Q: The target is a bacterial DUF1971 domain-containing protein, possibly a single domain of it. Its sequence is: MISPVLPGNVQKYAETPMFTETSVPKKLLGLDDNKPGVWGRIVVIQGQLDYIIPGSPEQRYRLSPEQYGIIRPTELHRVELVGNVRFKVEFLKKGKGAEA

The starting binder is a nanobody: QVQLVETGGGLVQPGGSLRLSCTASGFTISSSLMNWVRQAPGKGLEWLSGISGDEGIPYYADSVKGRFTISRDNAKNTLYLQMNSLQPDDTAVYFCAKDRSYWGPAASEEDFDIWGQGTQVTVSS

Predicted structure:
Amino acid sequence: MISPVLPGNVQKYAETPMFTETSVPKKLLGLDDNKPGVWGRIVVIQGQLDYIIPGSPEQRYRLSPEQYGIIRPTELHRVELVGNVRFKVEFLKKGKGAEA
Amino acid sequence: QVQLVETGGGLVQPGGSLRLSCTASGFTISSSLMNWVRQAPGKGLEWLSGISGDEGIPYYADSVKGRFTISRDNAKNTLYLQMNSLQPDDTAVYFCAKDRSYWGPAASEEDFDIWGQGTQVTVSS
Repeated sequence: MISPVLPGNVQKYAETPMFTETSVPKKLLGLDDNKPGVWGRIVVIQGQLDYIIPGSPEQRYRLSPEQYGIIRPTELHRVELVGNVRFKVEFLKKGKGAEA
Repeated sequence: QVQLVETGGGLVQPGGSLRLSCTASGFTISSSLMNWVRQAPGKGLEWLSGISGDEGIPYYADSVKGRFTISRDNAKNTLYLQMNSLQPDDTAVYFCAKDRSYWGPAASEEDFDIWGQGTQVTVSS
């Protein structure tokens, strides 16, 4: 299937700390979702990480410094460790007009 | 029954620091996503920072990252915001707020279900 892309009308507004294979939150290793209207961008600085969307068939994306992951709002997902890694998650939403 | 009470606001000179406190009663902050939000005079609400329940993952708005630090003391059921390098544009009423979600940075004011009364921070020479 086509890799997800960010909409052109979202802007980064927050990010997590840098995570490693020993500091990755358990919430990301299990099934998780983002709030309505909130996009995520998984940015790998070093190493590799798998991004997984459950389903039949399951969608799997190998992430690396050359390929970031896209988390759609409310979409169930998880990550799996491949080896040593350094990564962060950036959060994006539509600009000012999204006060509600 | 549930309540959030902010303290620690005041007058500070540019470049100064303040630590805000927010004490919760009626619920446990360590299992809640807690946030700091501010409202400058004549402006809308601005989300600043949050800390997730359980694992305590901190989130920061890009506008305050590097200057503000969110933390909590679970034994005192108290949330903190350490604010450094304060500038006049940081002048606002600062609120703590409980998010309805377990984690993730706030996207709108409708994410919050419990609010404190707020504490005034004024940065002025």

Where does it sit on the target?

A: On a site of strands, loops and a little helix. The target offers aromatic surface at Y13 and F91, a loop proline at P17, and several lysines, including K12, K27, K35 and K93. Numbering runs sequentially along each chain and follows no antibody scheme. Every structure and binding effect here is computed, not measured.

Q: The first round is S108→G, in the binder's CDR3. True or false: this variant binds less tightly than the starting design.

A: False; predicted binding is roughly equal. Neither serine nor glycine keeps a lasting contact with the target, so the side chain seems dispensable. The starting sequence remains the working design, the one on which substitutions are made.

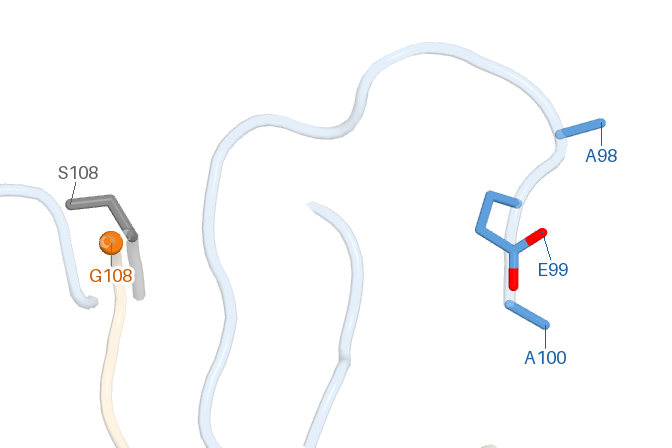
S108→G near target A98, E99 and A100, with the old side chain in gray, the new in orange and target residues in blue. Each close-up shows one of several predicted models, with close polar atoms joined by dashes; the discussion ignores those that don't recur across predictions.

Q: Would P105→G, also in CDR3, be a step backward?

A: Yes, predicted binding worsens. The proline nestles against target Y13, A14 and F91, while its backbone hydrogen-bonds to target Y13 and K35. With glycine, no reliable binding arrangement emerges. Removing the ring probably costs both nonpolar contact and loop stiffness.

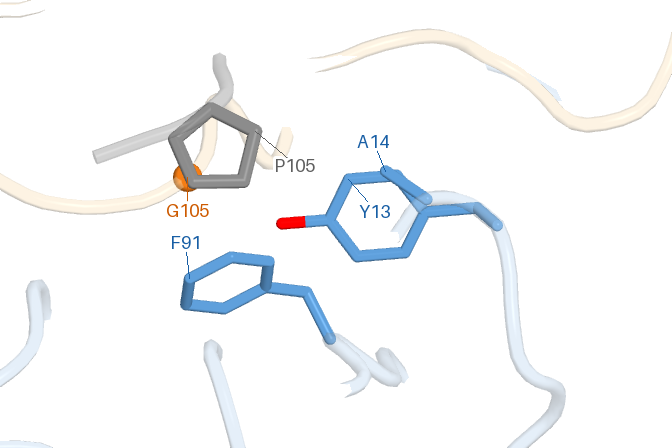
P105→G beside target Y13, A14 and F91.

Q: What does D99→N in CDR3 do to affinity?

A: It lowers predicted affinity. The aspartate forms a salt bridge with target K35, and the asparagine variant cannot be placed with confidence. Asparagine is similar in size but neutral, which suggests that the negative charge matters.

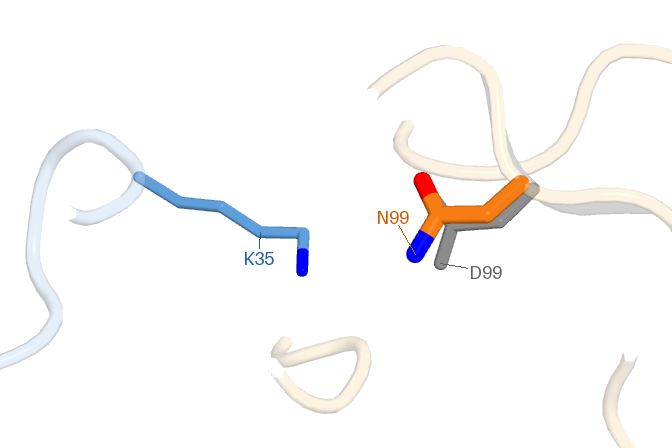
D99→N beside target K35.

Q: Is P105→I worth synthesizing if my goal is tighter binding?

A: No, it is predicted to bind worse. Proline's fit against target Y13, A14 and F91 gives way to an uncertain complex. Isoleucine is nonpolar too, so hydrophobicity alone apparently cannot replace the ring's shape and backbone constraint.

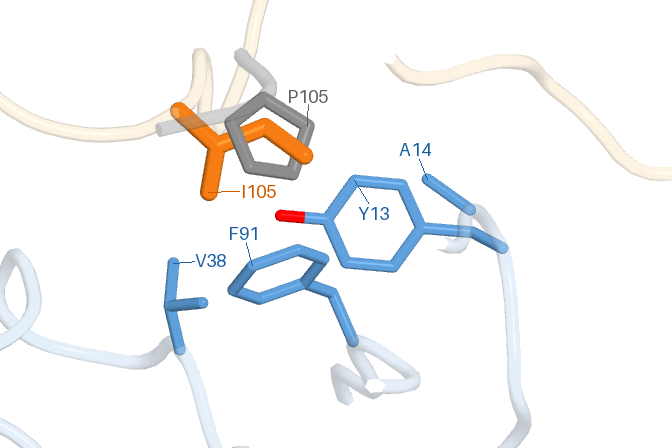
P105→I among target Y13, A14, V38 and F91.

Q: Would E110→D in CDR3 make a stronger or a weaker candidate?

A: Neither; it is predicted to be equivalent. The side chain shortens but keeps its charge, and neither version steadily engages the target. Binder I57 picks up contact with target P17 to no evident benefit, and the working design stays unchanged.

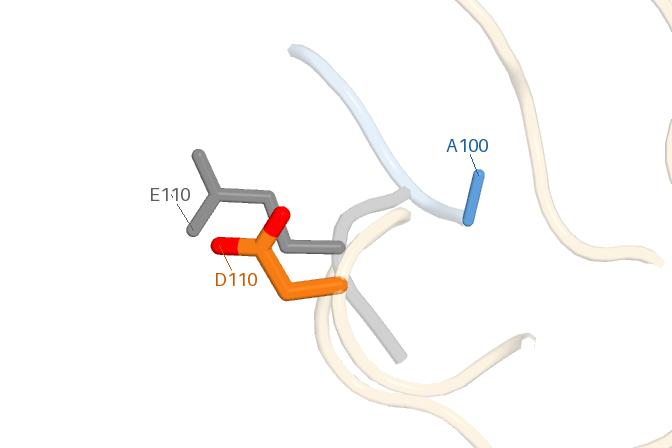
E110→D near target A100.

Q: This round pairs P58→G with Y59→R in CDR2. True or false: the variant binds less tightly than the working design.

A: True, it is predicted to bind less tightly. Binder P58 rests on target P17, and binder Y59 on target F91; the variant has no dependable placement. Trading those rings for flexibility and charge plausibly weakens nonpolar contact, but neither substitution can be blamed separately.

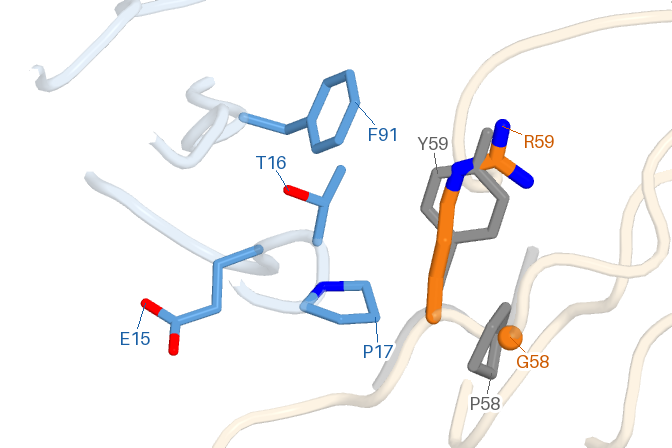
P58→G and Y59→R with target E15, T16, P17 and F91.

Q: Would Y102→S together with W103→Y, in CDR3, be a step backward?

A: No, a predicted step forward, and both enter the working design. Binder Y102 only grazes target K27, and serine makes no lasting contact. Binder W103 lies against target K27, L28 and D32, whereas the smaller tyrosine keeps just K27.

Elsewhere, binder Y60 gains a backbone hydrogen bond with target E15, while those from binder D62 to target Y13 and binder G104 to target K35 disappear. Binder K65 also nears the like-charged target K88. The smaller residues may let the nanobody settle differently, though this round cannot divide the credit.

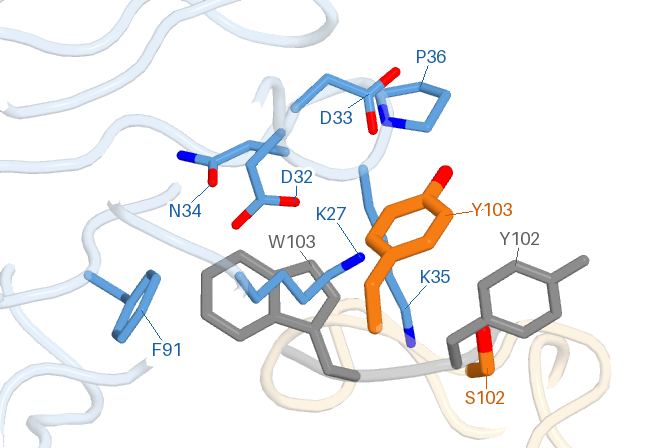
Y102→S and W103→Y with target K27, D32, K35 and F91 among the residues drawn.

Q: What do E55→Y in CDR2 and P105→W in CDR3 together do to affinity?

A: They lower it sharply in the prediction. Binder E55 touches target P25 and K26 and hydrogen-bonds to the backbone of target K26 and K27, while binder P105 occupies the patch around target Y13. The variant finds no convincing position. Either bulky ring could be disruptive, and their effects are not separated.

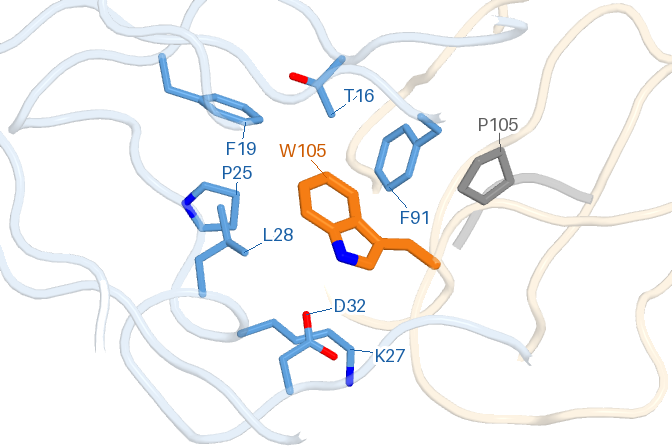
P105→W, with the variant laid onto the earlier design's pose, showing target residues including T16, F19 and F91.

Q: Is A107→Q in CDR3 worth making for tighter binding?

A: Probably not; computed binding looks unchanged, so alanine stays. Both residues hydrogen-bond to target K93 through their backbone, which may explain the tolerance. Glutamine also reaches target V38, without apparent reward.

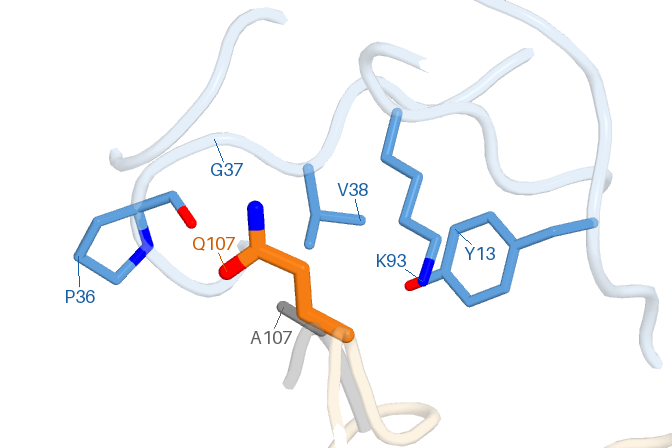
A107→Q with target Y13, V38 and K93 among its neighbours.

Q: Would A106→W in CDR3 give a stronger or a weaker candidate?

A: Weaker, the prediction suggests. Tryptophan retains alanine's backbone hydrogen bond to target Y13 and adds contact with target Y13 and K93. However, binder P105 loses touch with target A14, so the added bulk may unseat the neighbouring proline.

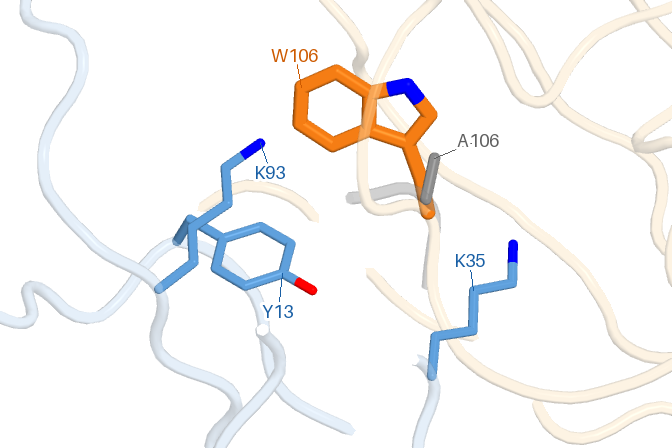
A106→W beside target Y13, K35 and K93.

Q: True or false: A106→D binds less tightly than the working design.

A: True, and by a large predicted margin. Alanine's backbone bonds to target Y13, whereas the aspartate variant has no trustworthy bound structure. Despite nearby target lysines, this spot may be too enclosed for a carboxylate, which is costly to strip of water.

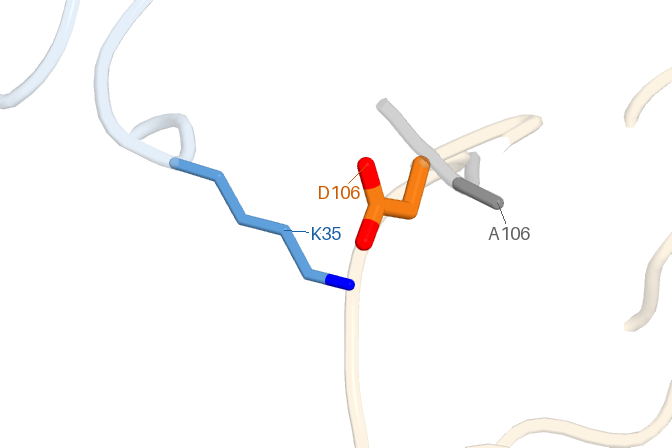
A106→D beside target K35.

Q: Would G53→A in CDR2 set the binder back?

A: No, it is a large predicted step forward, and it joins the working design. Neither residue holds a steady contact with the target, so the contacts do not explain the gain. Alanine restricts the backbone more than glycine and might steady CDR2, but that is conjecture.

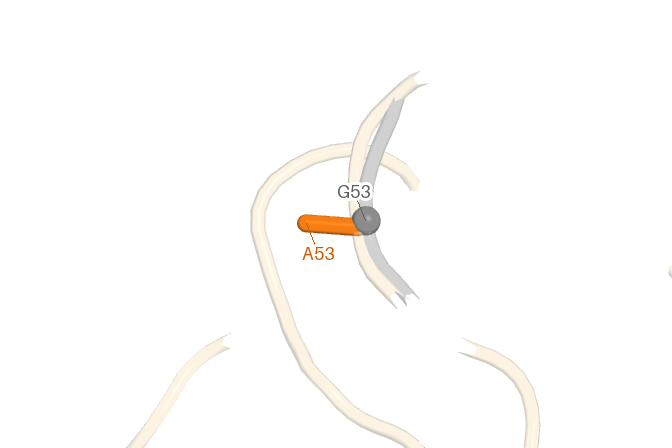
G53→A, with no target residue close enough to be drawn.

Q: What does P58→L do to affinity?

A: It raises predicted affinity, and leucine is carried forward. Both side chains lean on target P17, and the longer, more adaptable leucine may cover that ring better. The gain comes even though binder S101 loses a hydrogen bond to target K35.

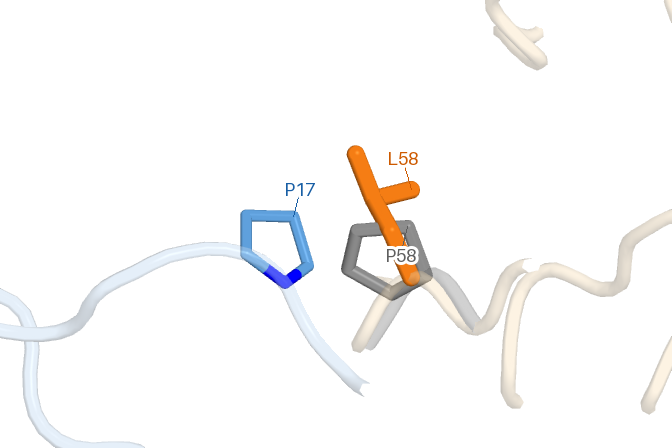
P58→L beside target P17.

Q: Is a variant combining Y103→W and A107→G worth synthesizing?

A: No, it is expected to bind far worse. Tryptophan keeps tyrosine's contact with target K27, regains target L28 and D32, and hydrogen-bonds to the latter. Glycine preserves the backbone bond to target K93, and binder G104 gains one to target K35.

CDR2, however, loosens: binder E55 loses contact with target K26 and its bond to the backbone of target K27, and binder I57 leaves K27 too. The larger ring may displace CDR2, or glycine may slacken CDR3; the pair leaves that open.

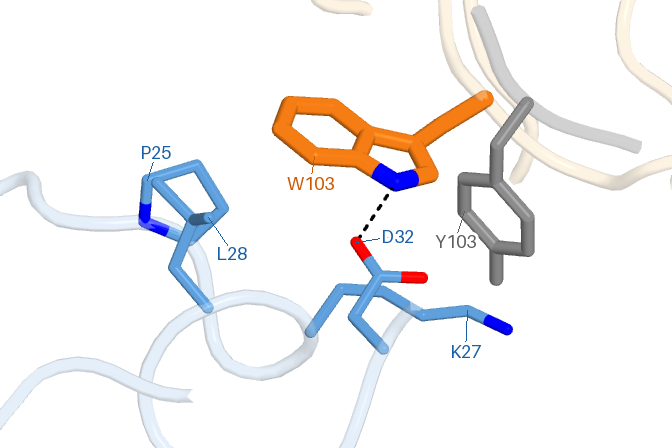
Y103→W with target P25, K27, L28 and D32.

Q: Would A106→E be a stronger or a weaker candidate?

A: Far weaker, as modelled. Alanine's backbone bond to target Y13 is gone, and glutamate merely brushes target K35 and V38, forming no salt bridge. Together with aspartate, this suggests that acids suit the position poorly.

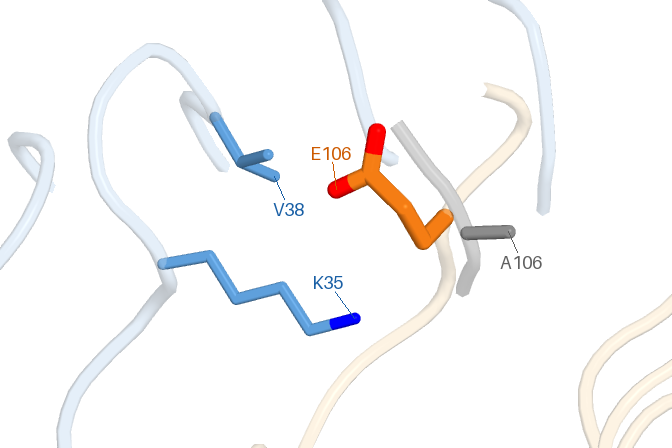
A106→E beside target K35 and V38.

Q: True or false: G104→Y in CDR3 weakens binding relative to the working design.

A: True; predicted binding falls steeply. Glycine only skims target K35. Tyrosine contacts target N34, K35, V38 and F91, with hydrogen bonds to N34 and K35, and binder D54 gains a salt bridge to target K27. Yet binder E55 loses its hold on target K26 and K27. Making room for the ring may pull that CDR2 anchor away.

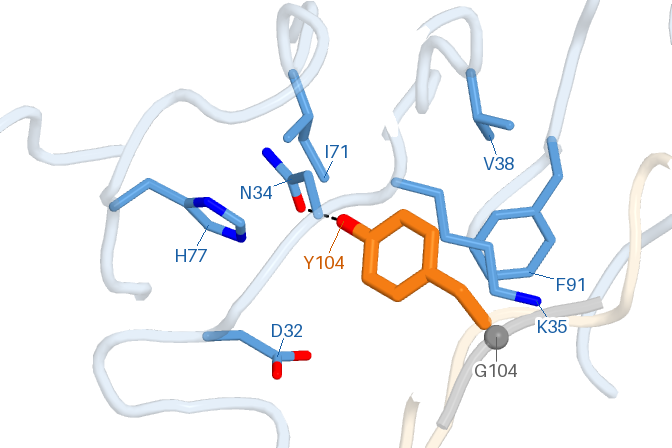
G104→Y among target residues including N34, K35, V38 and F91.

Q: Would A106→S be a step backward?

A: No, the prediction is more like standing still, and alanine is retained. Serine lightly touches target Y13 and K35 in place of alanine's backbone bond to Y13. Target K35 gains a hydrogen bond with binder S101 and loses its bond with binder P105. A small, neutral residue seems acceptable here.

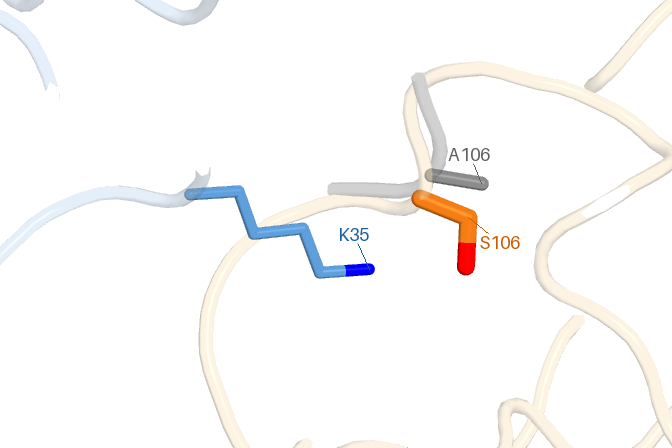
A106→S beside target K35.

Q: What do E55→G and L58→P together do to affinity?

A: They lower computed affinity. Glycine gives up glutamate's contacts with target P25, K26 and K27, while proline, like leucine, meets target P17. Binder Y103 leaves target K27, and binder P105 loses target A14 and K35, although binder S101 and Y103 gain hydrogen bonds to that lysine. Undoing the favorable leucine probably contributes, so the cost of removing the glutamate alone is unknown.

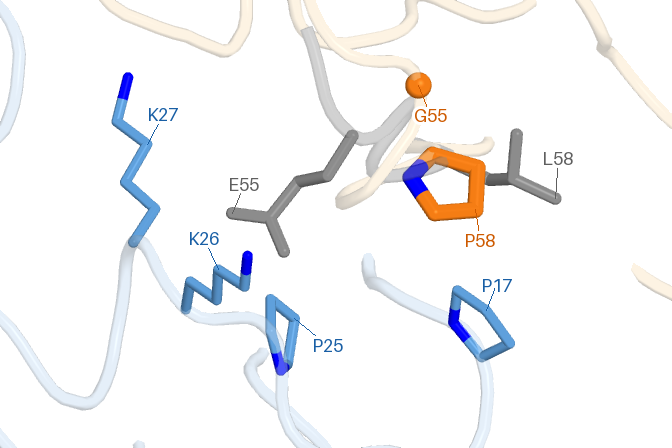
E55→G and L58→P with target P17, P25, K26 and K27.

Q: Is P105→F worth synthesizing for tighter binding?

A: No, it is predicted to bind far worse. Proline's contacts with target Y13, A14, K35 and F91 give way to a complex that cannot be modelled reliably. Phenylalanine might seem a natural partner for an aromatic patch, but it is probably too large and lacks proline's hold on the backbone.

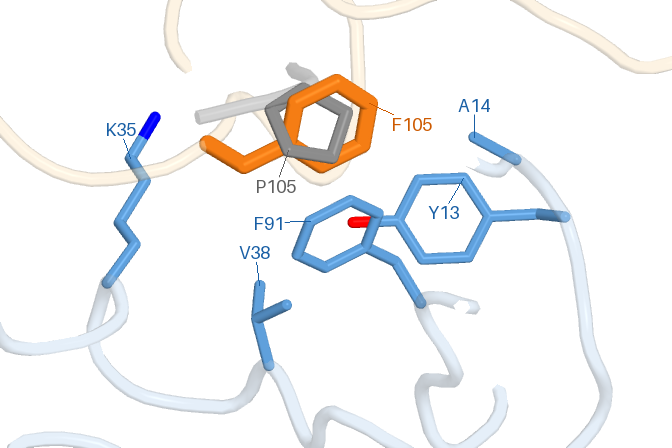
P105→F among target Y13, A14, K35, V38 and F91.

Q: Which design comes out best overall?

A: The one carrying G53→A, P58→L, Y102→S and W103→Y. It is predicted to bind far better than the start, and its interface is modelled with confidence. Its sequence is: QVQLVETGGGLVQPGGSLRLSCTASGFTISSSLMNWVRQAPGKGLEWLSGISADEGILYYADSVKGRFTISRDNAKNTLYLQMNSLQPDDTAVYFCAKDRSSYGPAASEEDFDIWGQGTQVTVSS

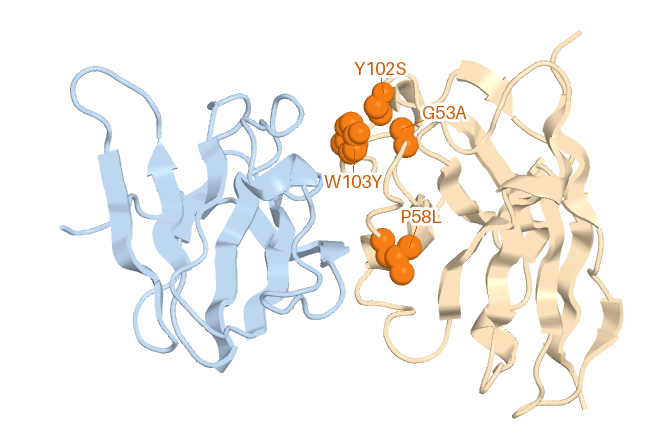
The whole final complex, with the target in pale blue, the binder in pale orange and side chains that differ from the start as orange spheres.

Q: What does this target want from a binder?

A: The predictions favor a compact CDR3 tip, with binder P105 seated against target Y13, A14 and F91, and the backbone of binder residues 105 to 107 bonding to target Y13, K35 and K93. They favor glycine at binder position 104, a small neutral residue at 106, and serine with tyrosine at 102 and 103, as a pair. Binder D99 and D111 supply negative charge for target K35, though only D99 is probed by substitution.

In CDR2, they favor alanine at 53, leucine at 58 against target P17, and keeping binder E55 bonded to the backbone of target K26 and K27. Binder I57 lies against target P25 and K27, and binder Y59 against target T16 and F91. The framework also takes part, untested: binder W47 meets target A14, binder D62 pairs with target K12, and binder Y60 and K65 engage target E15.

The predictions argue against replacing binder P105, neutralizing D99, putting acids at 106, or placing large rings at 104 or 106. Extra contacts from a bulky side chain appear to be a poor trade when the binder's E55 or P105 loses contacts of its own.